# Side-chain recognition between a minibinder and a ClbS/DfsB family protein

The target is a ClbS/DfsB family four-helix bundle protein from Ktedonobacteria, possibly one domain of it.

Target sequence: MPSEQHFSRQELLAALEQGWKHYLPQVTKLSEEEQMRFAQEQGYPRVQDLLVHIFTWWERSMQRTSWLLSNPPLPPAQDHPLFGKSIDEWNAEAIAHYQHWTQADVEAKFATTLETLESFLKDLPETALDQERIQFWMCVETMDHYEEHRPPNELLPM

Starting minibinder, 66 residues: MIKRFREDNEQRQDFEKAVELIFAAKAAGDRAAALEALEKFKKKYGGSRGPRQLARLIGLFRKLFQ

Folding the sequences together gives this model.
């Protein structure tokens, strides 16, 4: 079970190189109909909605990590105490913000957010990854979330 | 389509809440609270929609409490 293992900063960066950094090229090679079907099979009306879902979770993880490095421990559970909003409110605002963006603009944001995540990991002290909460969410977003949303082999060129 | 998109977002939100409750329970030394959070997620999503996320929560619980 890979998510139960401890991963170094170098291993997380390697996961980005092997996974997320290939994501847009793999998805944009699909026809528009294939992209729509790929997104809808995962519960997203359009491929840009899937992309927004992915990079907003990267943003949440970076924000959580920054907060944990400055303000441990996290308070007891309420609806999203780190951001002063319920999770539902936060997600609704994110969806509304990107709802009318073109697919090209969403793709550009995905790419720049991925660059930000890579830089964030490069700057992260290795000792930050000794905190289980940081370790857990960084592993989920860099590895598990990629595996959850990657195109299946039958959609990729051999 | 819109309904499925909202349901997937709700599950992701509930996953995040469950994870954070388990971490808070660990900080408090409260194994029972962590188990309650896990069982609540399992009751709601333990069918066909959440096997990967449930496995993650089980793995986290094991790592933090044994």
């Amino acid at each position: 079970m890979p998510s139960e293992q401890h991963f170094s900063r170098q291993e997380l960066l390697a996961a980005l190189e092997q996974g997320w950094k290939h994501y847009l090229p793999q998805v944009t090679k699909l026809s528009e109909e294939e992209q729509m079907r790929f997104a809808q099979e995962q519960g997203y009306p359009r491929v840009q909605d899937l992309l927004v879902h992915i990079f907003t979770w990267w943003e949440r993880s970076m924000q959580r990590t920054s907060w944990l490095l400055s303000n441990p421990p996290l308070p007891p559970a309420q609806d999203h105490p780190l951001f002063g909003k319920s999770i539902d409110e936060w997600n609704a605002e994110a969806i509304a913000h990107y709802q009318h963006w073109t697919q090209a603009d969403v793709e550009a944001k995905f790419a720049t957010t991925l660059e930000t995540l890579e830089s964030f990991l490069k700057d992260l002290p290795e000792t930050a990854l000794d905190q289980e909460r940081i370790q857990f969410w960084m592993c989920v977003e860099t590895m598990d979330h990629y595996e959850e949303h990657r195109p299946p082999n039958e959609l990729l060129p051999m | 389509m819109i309904k499925r998109f909202r349901e997937d977002n709700e599950q992701r939100q509930d996953f995040e809440k469950a994870v954070e409750l388990i971490f808070a329970a660990k900080a408090a030394g409260d194994r029972a609270a962590a188990l309650e959070a896990l069982e609540k997620f399992k009751k709601k999503y333990g069918g066909s929609r959440g096997p990967r996320q449930l496995a993650r929560l089980i793995g986290l619980f094991r790592k933090l409490f044994q």

The site is mostly helical. It includes the target's aromatic pair Phe136 and Trp137, its basic Arg60, Arg64 and Arg133, and its acidic Glu132, Asp144, Glu147 and Glu148. The binder meets this surface with helices 1 and 3, and helix 1 also reaches the target's Gly43–Tyr44 loop and the stretch around target Ile87.

All structures and effects on binding described here come from computation, not experiment.

## Round 1: D8Y

The D8Y variant shows improved predicted binding. In binder helix 1, Asp8 only grazes target Gln42 and Gly43, whereas the longer Tyr8 hydrogen-bonds to target Glu148. The pose shifts: binder Asn9 gains contacts with target Ile87 and Asp88, while binder Arg12 loses its salt bridge to Glu148. The benefit may come from the new bond, the new seating or both. D8Y is carried forward.

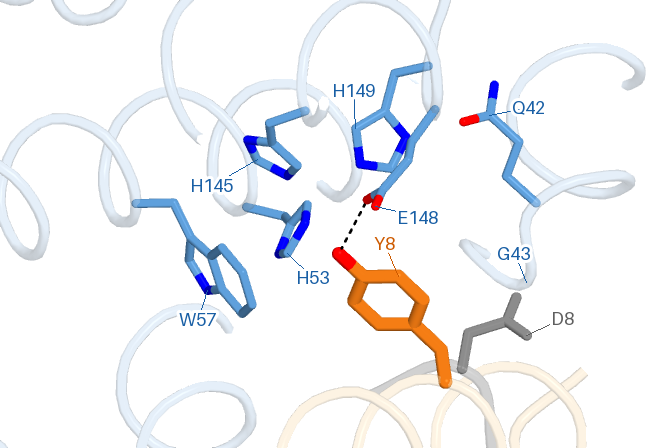
D8Y, with the old side chain in gray, the new in orange, and target residues including Gln42, Gly43 and Glu148 in blue. Here and below, any dashes link polar atoms that lie close in one sampled model; the text goes by what most predictions agree on, which may be fewer bonds.

## Round 2: F23N/R52Y

This variant is predicted to bind far less tightly than the best design so far. Binder Phe23 normally lies against target Glu132, Arg133 and Phe136, and Arg52, in helix 3, against target Glu147. The variant cannot be placed reliably, so its contacts are unknown. Losing either a broad nonpolar face or a positive charge beside an acidic patch could be costly.

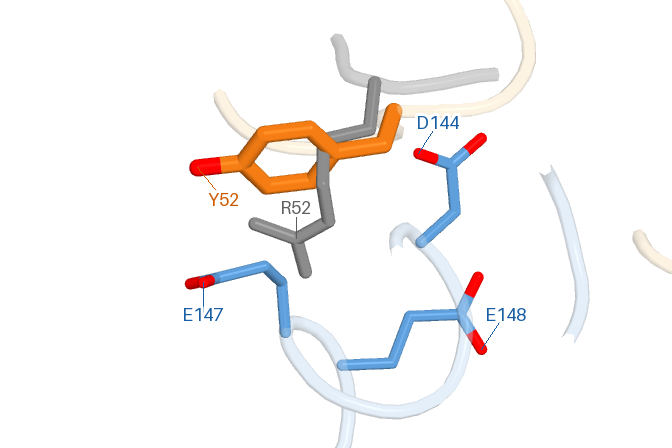
R52Y, overlaid on the earlier design's pose, near target Asp144, Glu147 and Glu148.

## Round 3: F5I/A55T

With F5I/A55T, the binder's modelled grip is about the same. Ile5 keeps the phenylalanine's contact with target Tyr44 and trades target Asn91 for Gly43. In helix 3, Thr55 meets target Pro2 and makes a backbone hydrogen bond to Ser3, which alanine only brushed. These contacts bring no net advantage, and the pair is not kept.

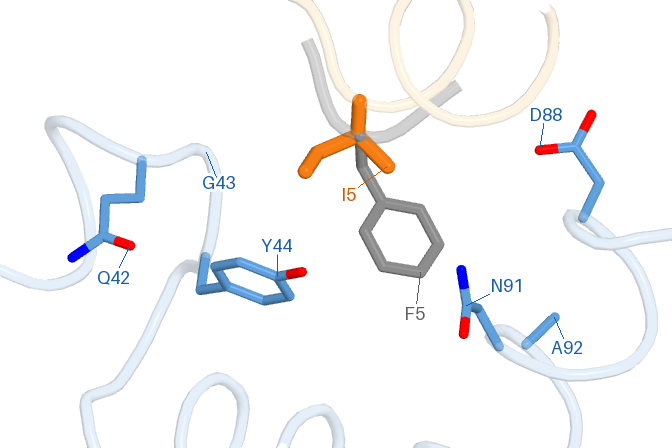
F5I beside target Gly43, Tyr44 and Asn91.

## Round 4: Q13M/F23V

The Q13M/F23V variant shows greatly reduced predicted binding. Met13 lies against target Trp57, Ile87 and Trp90 but gives up glutamine's hydrogen bond to the Ile87 backbone. Val23 reaches only target Arg133, losing Glu132 and Phe136, and the pose shifts. As in round 2, removal of the Phe23 ring is a plausible cause, though again it is not isolated.

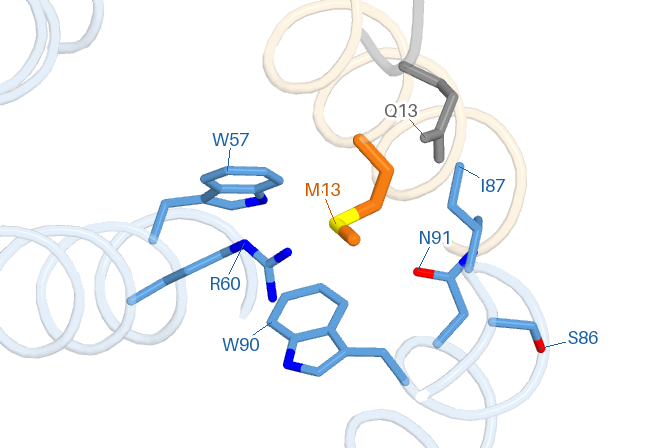
Q13M among target Trp57, Ile87 and Trp90.

## Round 5: Y8H/L64Y

This variant is expected to bind less tightly than the best design so far. His8 loses the bond to target Glu148, turning instead to target Tyr44 and the Gln42 backbone. Tyr64, at the end of helix 3, hydrogen-bonds to target Glu132, which leucine scarcely reached. The binder shifts and its Arg4 and Asn9 lose hydrogen bonds, which may outweigh the gains.

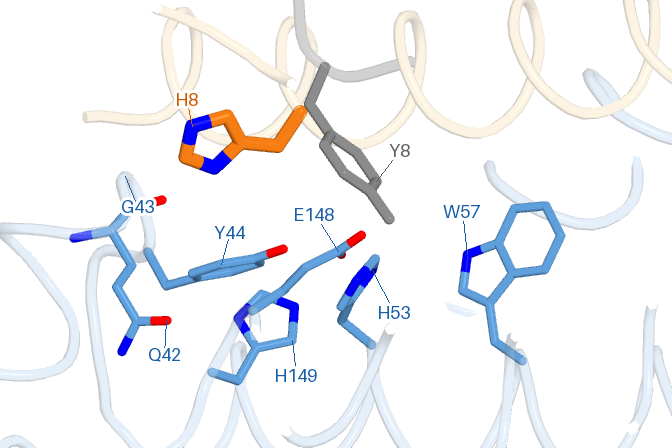
Y8H near target Gln42, Tyr44 and Glu148.

## Round 6: R6L/R56F

With R6L/R56F, the computed grip is far worse. Binder position 6 has little contact either way. Phe56 spreads across target Pro2, Ser3, Phe136, Cys139 and Val140 but cannot keep arginine's salt bridge to target Asp144. The pose moves, breaking hydrogen bonds from binder Tyr8 and Asn9. The rigid ring may gain local packing at the expense of the overall fit.

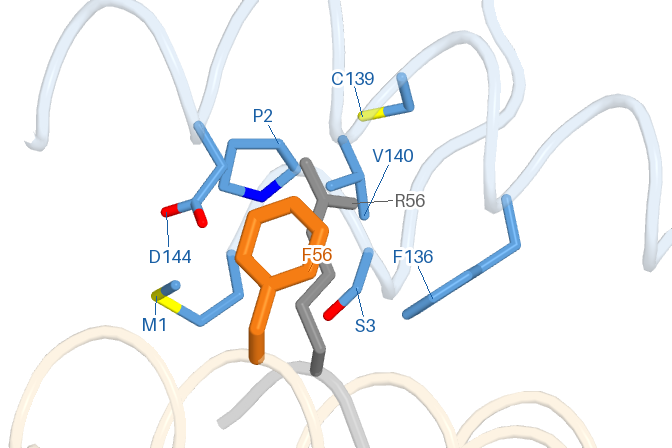
R56F among target Pro2, Phe136, Val140 and Asp144.

## Round 7: R4L/K63R

The R4L/K63R variant shows essentially unchanged predicted binding and is not kept. Leu4 exchanges a hydrogen bond to the target's Glu41 backbone for contact with Gly43. In helix 3, Arg63 preserves lysine's salt bridge to target Glu132 and its bond to the target's Glu4 backbone, as suits a swap between long cationic side chains.

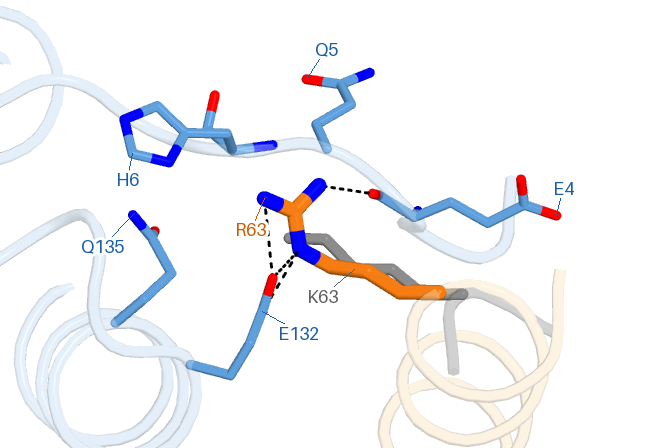
K63R beside target Glu4, His6 and Glu132.

## Round 8: F5Q/G50N

This variant is predicted to bind more tightly than the best design so far. Gln5 rests on target Gly43 and Tyr44, much as isoleucine did. In the loop before helix 3, Gly50 had no stable contact, but Asn50 offers an amide that hydrogen-bonds to target Glu148. Nearby, binder Arg52 gains a salt bridge to target Glu147. Better pairing with this acidic patch is a likely explanation, although the two mutations cannot be separated. Both are carried forward.

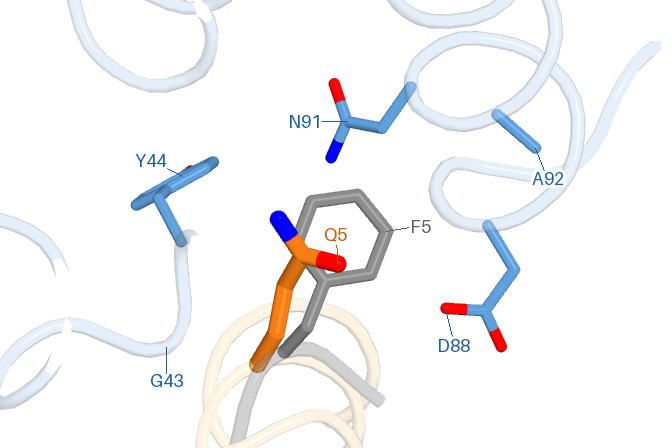
F5Q beside target Gly43, Tyr44 and Asn91.

## Round 9: Y8D

With Y8D, the modelled grip is about the same. Tyr8 no longer holds a steady contact in this background, and neither does Asp8. Binder Asn50 now bonds to target Glu148, which may have made the tyrosine redundant: a residue's value depends on the rest of the design. Tyr8 stays.

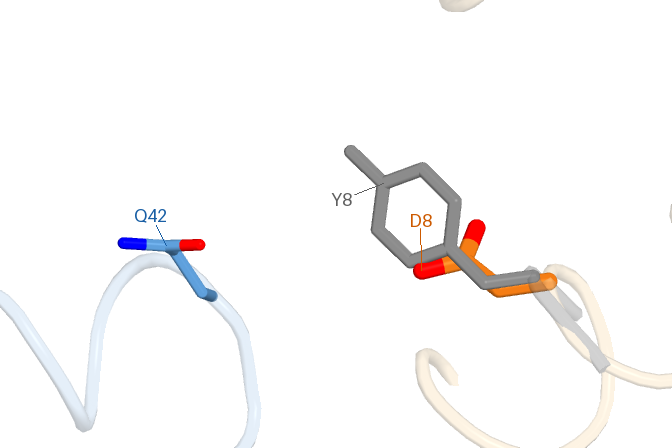
Y8D near target Gln42.

## Round 10: V19A

The V19A variant shows little change in predicted binding. Like valine, Ala19 touches target Phe136 and Trp137 from helix 1, so a methyl group appears sufficient against these rings. Val19 is retained.

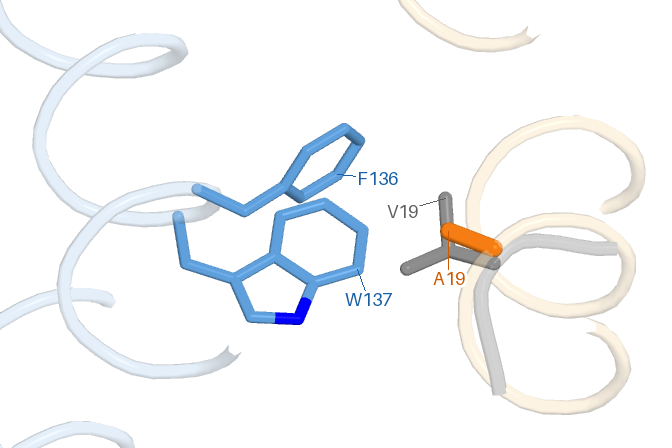
V19A facing target Phe136 and Trp137.

## Round 11: E20D

This variant is expected to bind about as tightly as the best design so far. Binder Glu20 forms a salt bridge with target Arg133 and a hydrogen bond with Trp137, and the shorter Asp20 sustains neither. Such polar pairs may add little when water can satisfy both partners instead. Glu20 stays.

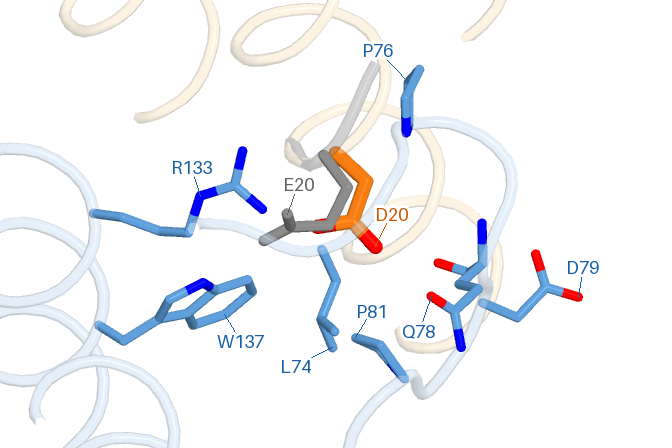
E20D near target Arg133 and Trp137.

## Round 12: E16W

With E16W, the predicted grip is far worse. Binder Glu16, midway along helix 1, forms salt bridges with target Arg60 and Arg64. Trp16 contacts target Trp57, Arg64, Ile87 and Trp137 but offers the arginines no countercharge. This single mutation suggests that added bulk is a poor substitute for charge pairing here.

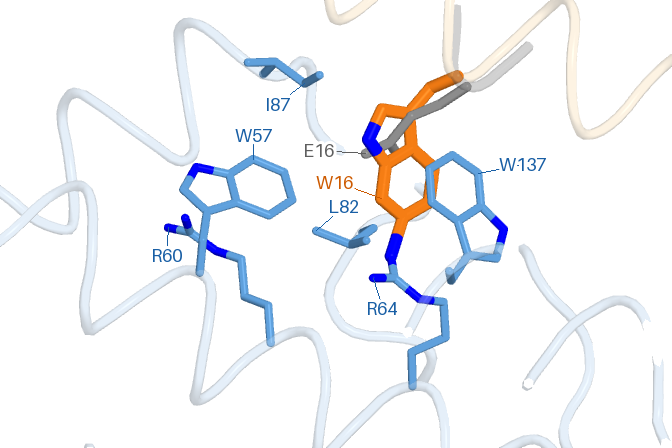
E16W among target Trp57, Arg60, Arg64 and Trp137.

## Round 13: E36R

The E36R variant shows roughly unchanged computed binding and is not kept. Position 36 lies in binder helix 2, where neither side chain has a lasting contact with the target, which probably explains why even a charge reversal is tolerated.

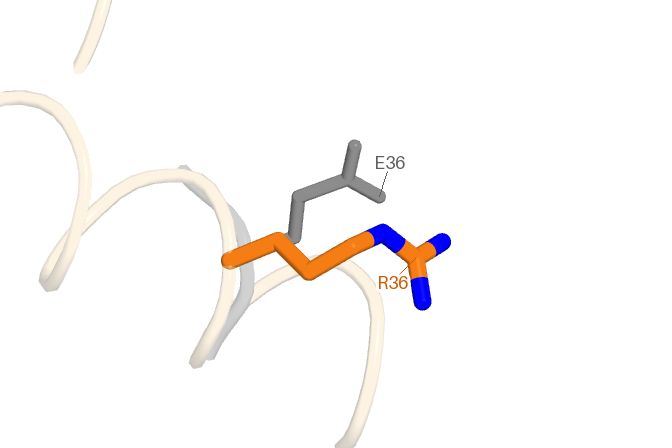
E36R, with no target residue close enough to draw.

## Round 14: F15I/R56H

This variant is predicted to bind far less tightly than the best design so far. Binder Phe15 rests against target Phe136, Trp137 and Val140, and Ile15 holds none of them. His56 replaces the salt bridge to target Asp144 with a hydrogen bond. Binder Phe23 also parts from Phe136. Lost aromatic packing is a likely cause, though His56 may contribute.

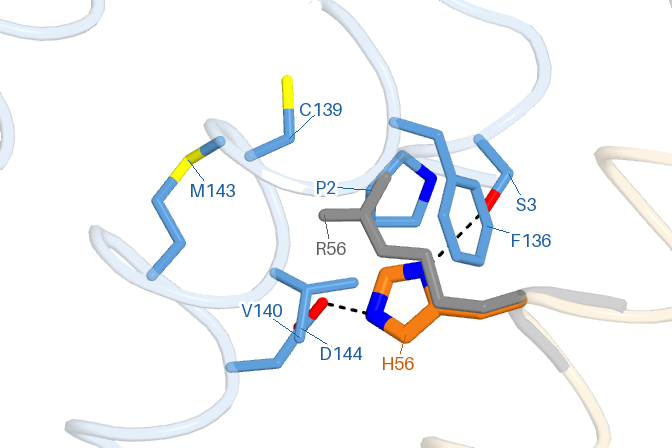
R56H near target Ser3, Phe136 and Asp144.

## Round 15: Q5Y/V19L

With Q5Y/V19L, the modelled grip is much worse. Tyr5 still meets target Gly43 and Tyr44, and Leu19 still meets target Phe136 and Trp137, so the contacts do not explain the drop. Since position 5 has accommodated a ring before and position 19 accepts alanine, crowding by leucine is one possibility.

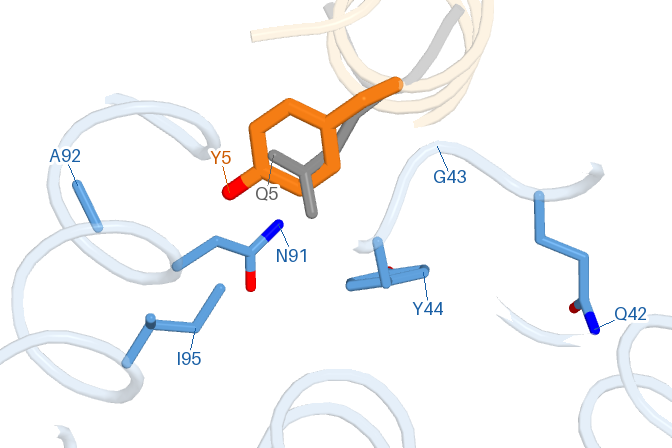
Q5Y beside target Gly43 and Tyr44.

## Round 16: N9I/E20D

The N9I/E20D variant shows reduced predicted binding. Binder Asn9 hydrogen-bonds to target Asp88 and Asn91, whereas the nonpolar Ile9 merely skims Asn91. Binder Gln13 also loses its bond to the target's Ile87 backbone. Asp20 again gives up the bonds to target Arg133 and Trp137, but that was tolerated alone in round 11, which points to N9I or the combination.

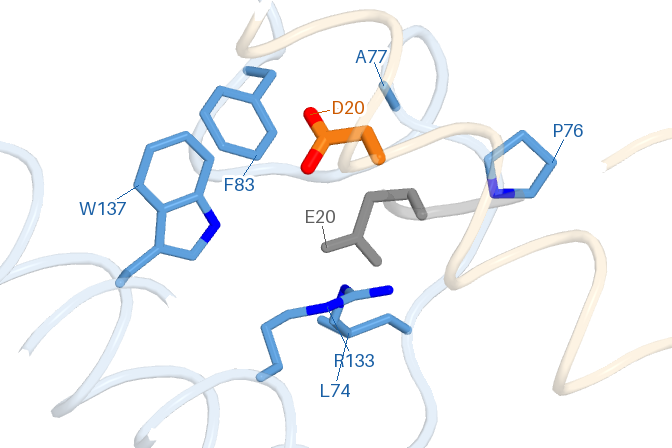
E20D near target Ala77, Phe83, Arg133 and Trp137.

## Round 17: R62K

This variant is computed to bind about as tightly as the best design so far. Arg62, in helix 3, forms a salt bridge with target Glu4, which Lys62 hardly reaches. That pair, near the start of the target chain, appears dispensable. Arg62 stays.

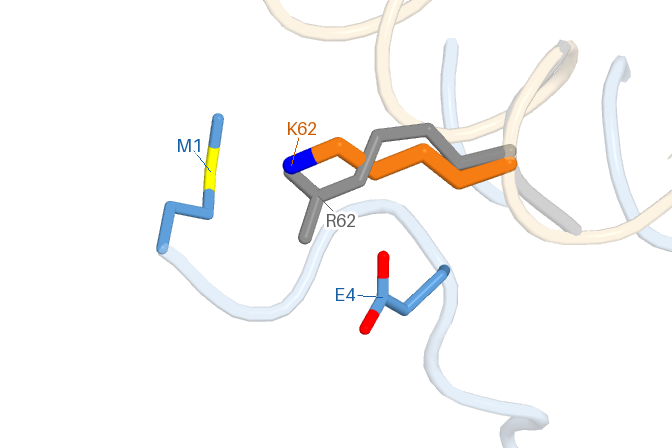
R62K near target Met1 and Glu4.

## Round 18: Q13L/E16P

With Q13L/E16P, the predicted grip is worse. Leu13 loses the hydrogen bond to the target's Ile87 backbone. Pro16 touches target Trp57, Ile87 and Trp137 but forfeits the salt bridges to Arg60 and Arg64, and the pose shifts. The result fits the charge preference inferred in round 12, although proline may also strain helix 1 and Leu13 may share the cost.

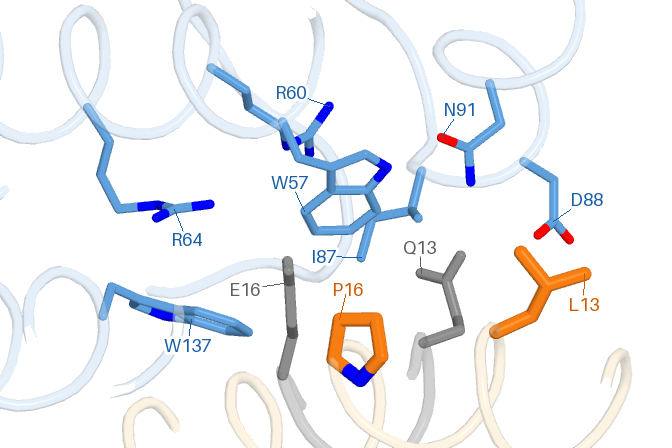
Q13L/E16P near target Arg60, Arg64, Ile87 and Trp137.

## Round 19: M1L/R56L

The M1L/R56L variant shows about the same predicted binding and is not kept. At the binder's N-terminus, Leu1 preserves contact with target Gln40 and Gly43. Leu56 still lies against target Phe136 and Asp144 and keeps the backbone bond to Ser3. Its salt bridge is gone, but binder Arg52 switches from target Glu147 to Asp144, perhaps compensating. Loss of charge at position 56 alone is therefore unlikely to explain rounds 6 and 14.

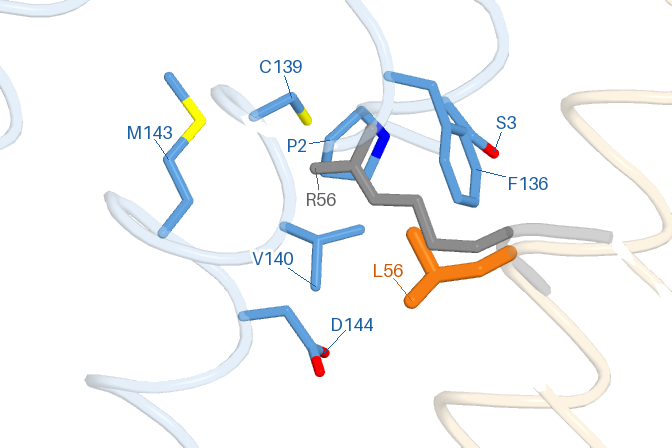
R56L near target Ser3, Phe136 and Asp144.

## The final design

The best design overall is that of round 8, which carries F5Q/D8Y/G50N. It ranks far above the start in predicted binding, and its interface is modelled with confidence.

Final sequence: MIKRQREYNEQRQDFEKAVELIFAAKAAGDRAAALEALEKFKKKYGGSRNPRQLARLIGLFRKLFQ

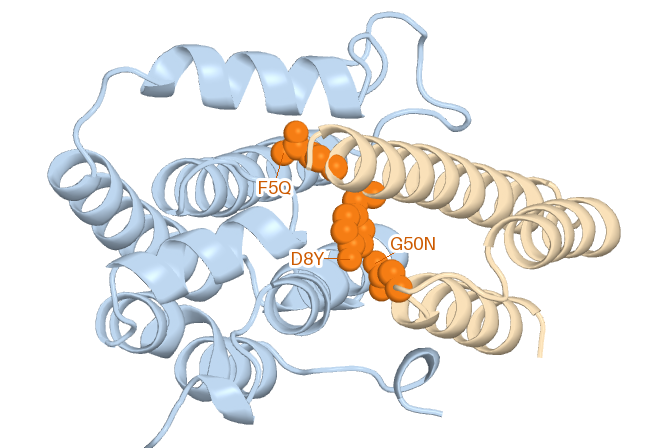
The final complex, with the target in pale blue, the binder in pale orange and the side chains that differ from the start as orange spheres.

## What this target wants from a binder

The predictions favor a helix 1 that combines charge pairing with aromatic packing. The clearest single-mutation evidence supports glutamate at binder position 16, opposite target Arg60 and Arg64. Paired mutations suggest keeping Phe15 and Phe23 around the target's Phe136–Trp137 patch, with a small nonpolar residue, valine or alanine, at position 19. They also point to amides at binder positions 9 and 13, bonding to target Asp88, Asn91 and the Ile87 backbone.

Toward target Asp144, Glu147 and Glu148, the models favor hydrogen-bond donors and a nearby positive charge. Both improvements place a neutral donor on Glu148, from binder Tyr8 or Asn50, and one appears to be enough. Binder position 56 accepts arginine or leucine against target Phe136, while both variants with a ring there fare poorly, each alongside another mutation.

Binder positions 20, 36 and 62 tolerate the substitutions tried. The changes to avoid, on these predictions, are removing the charge at position 16, shrinking Phe15 or Phe23, making position 9 or 13 nonpolar, and possibly enlarging position 19. A side chain that touches more of the target does not necessarily improve predicted binding, especially when it displaces well-matched polar contacts.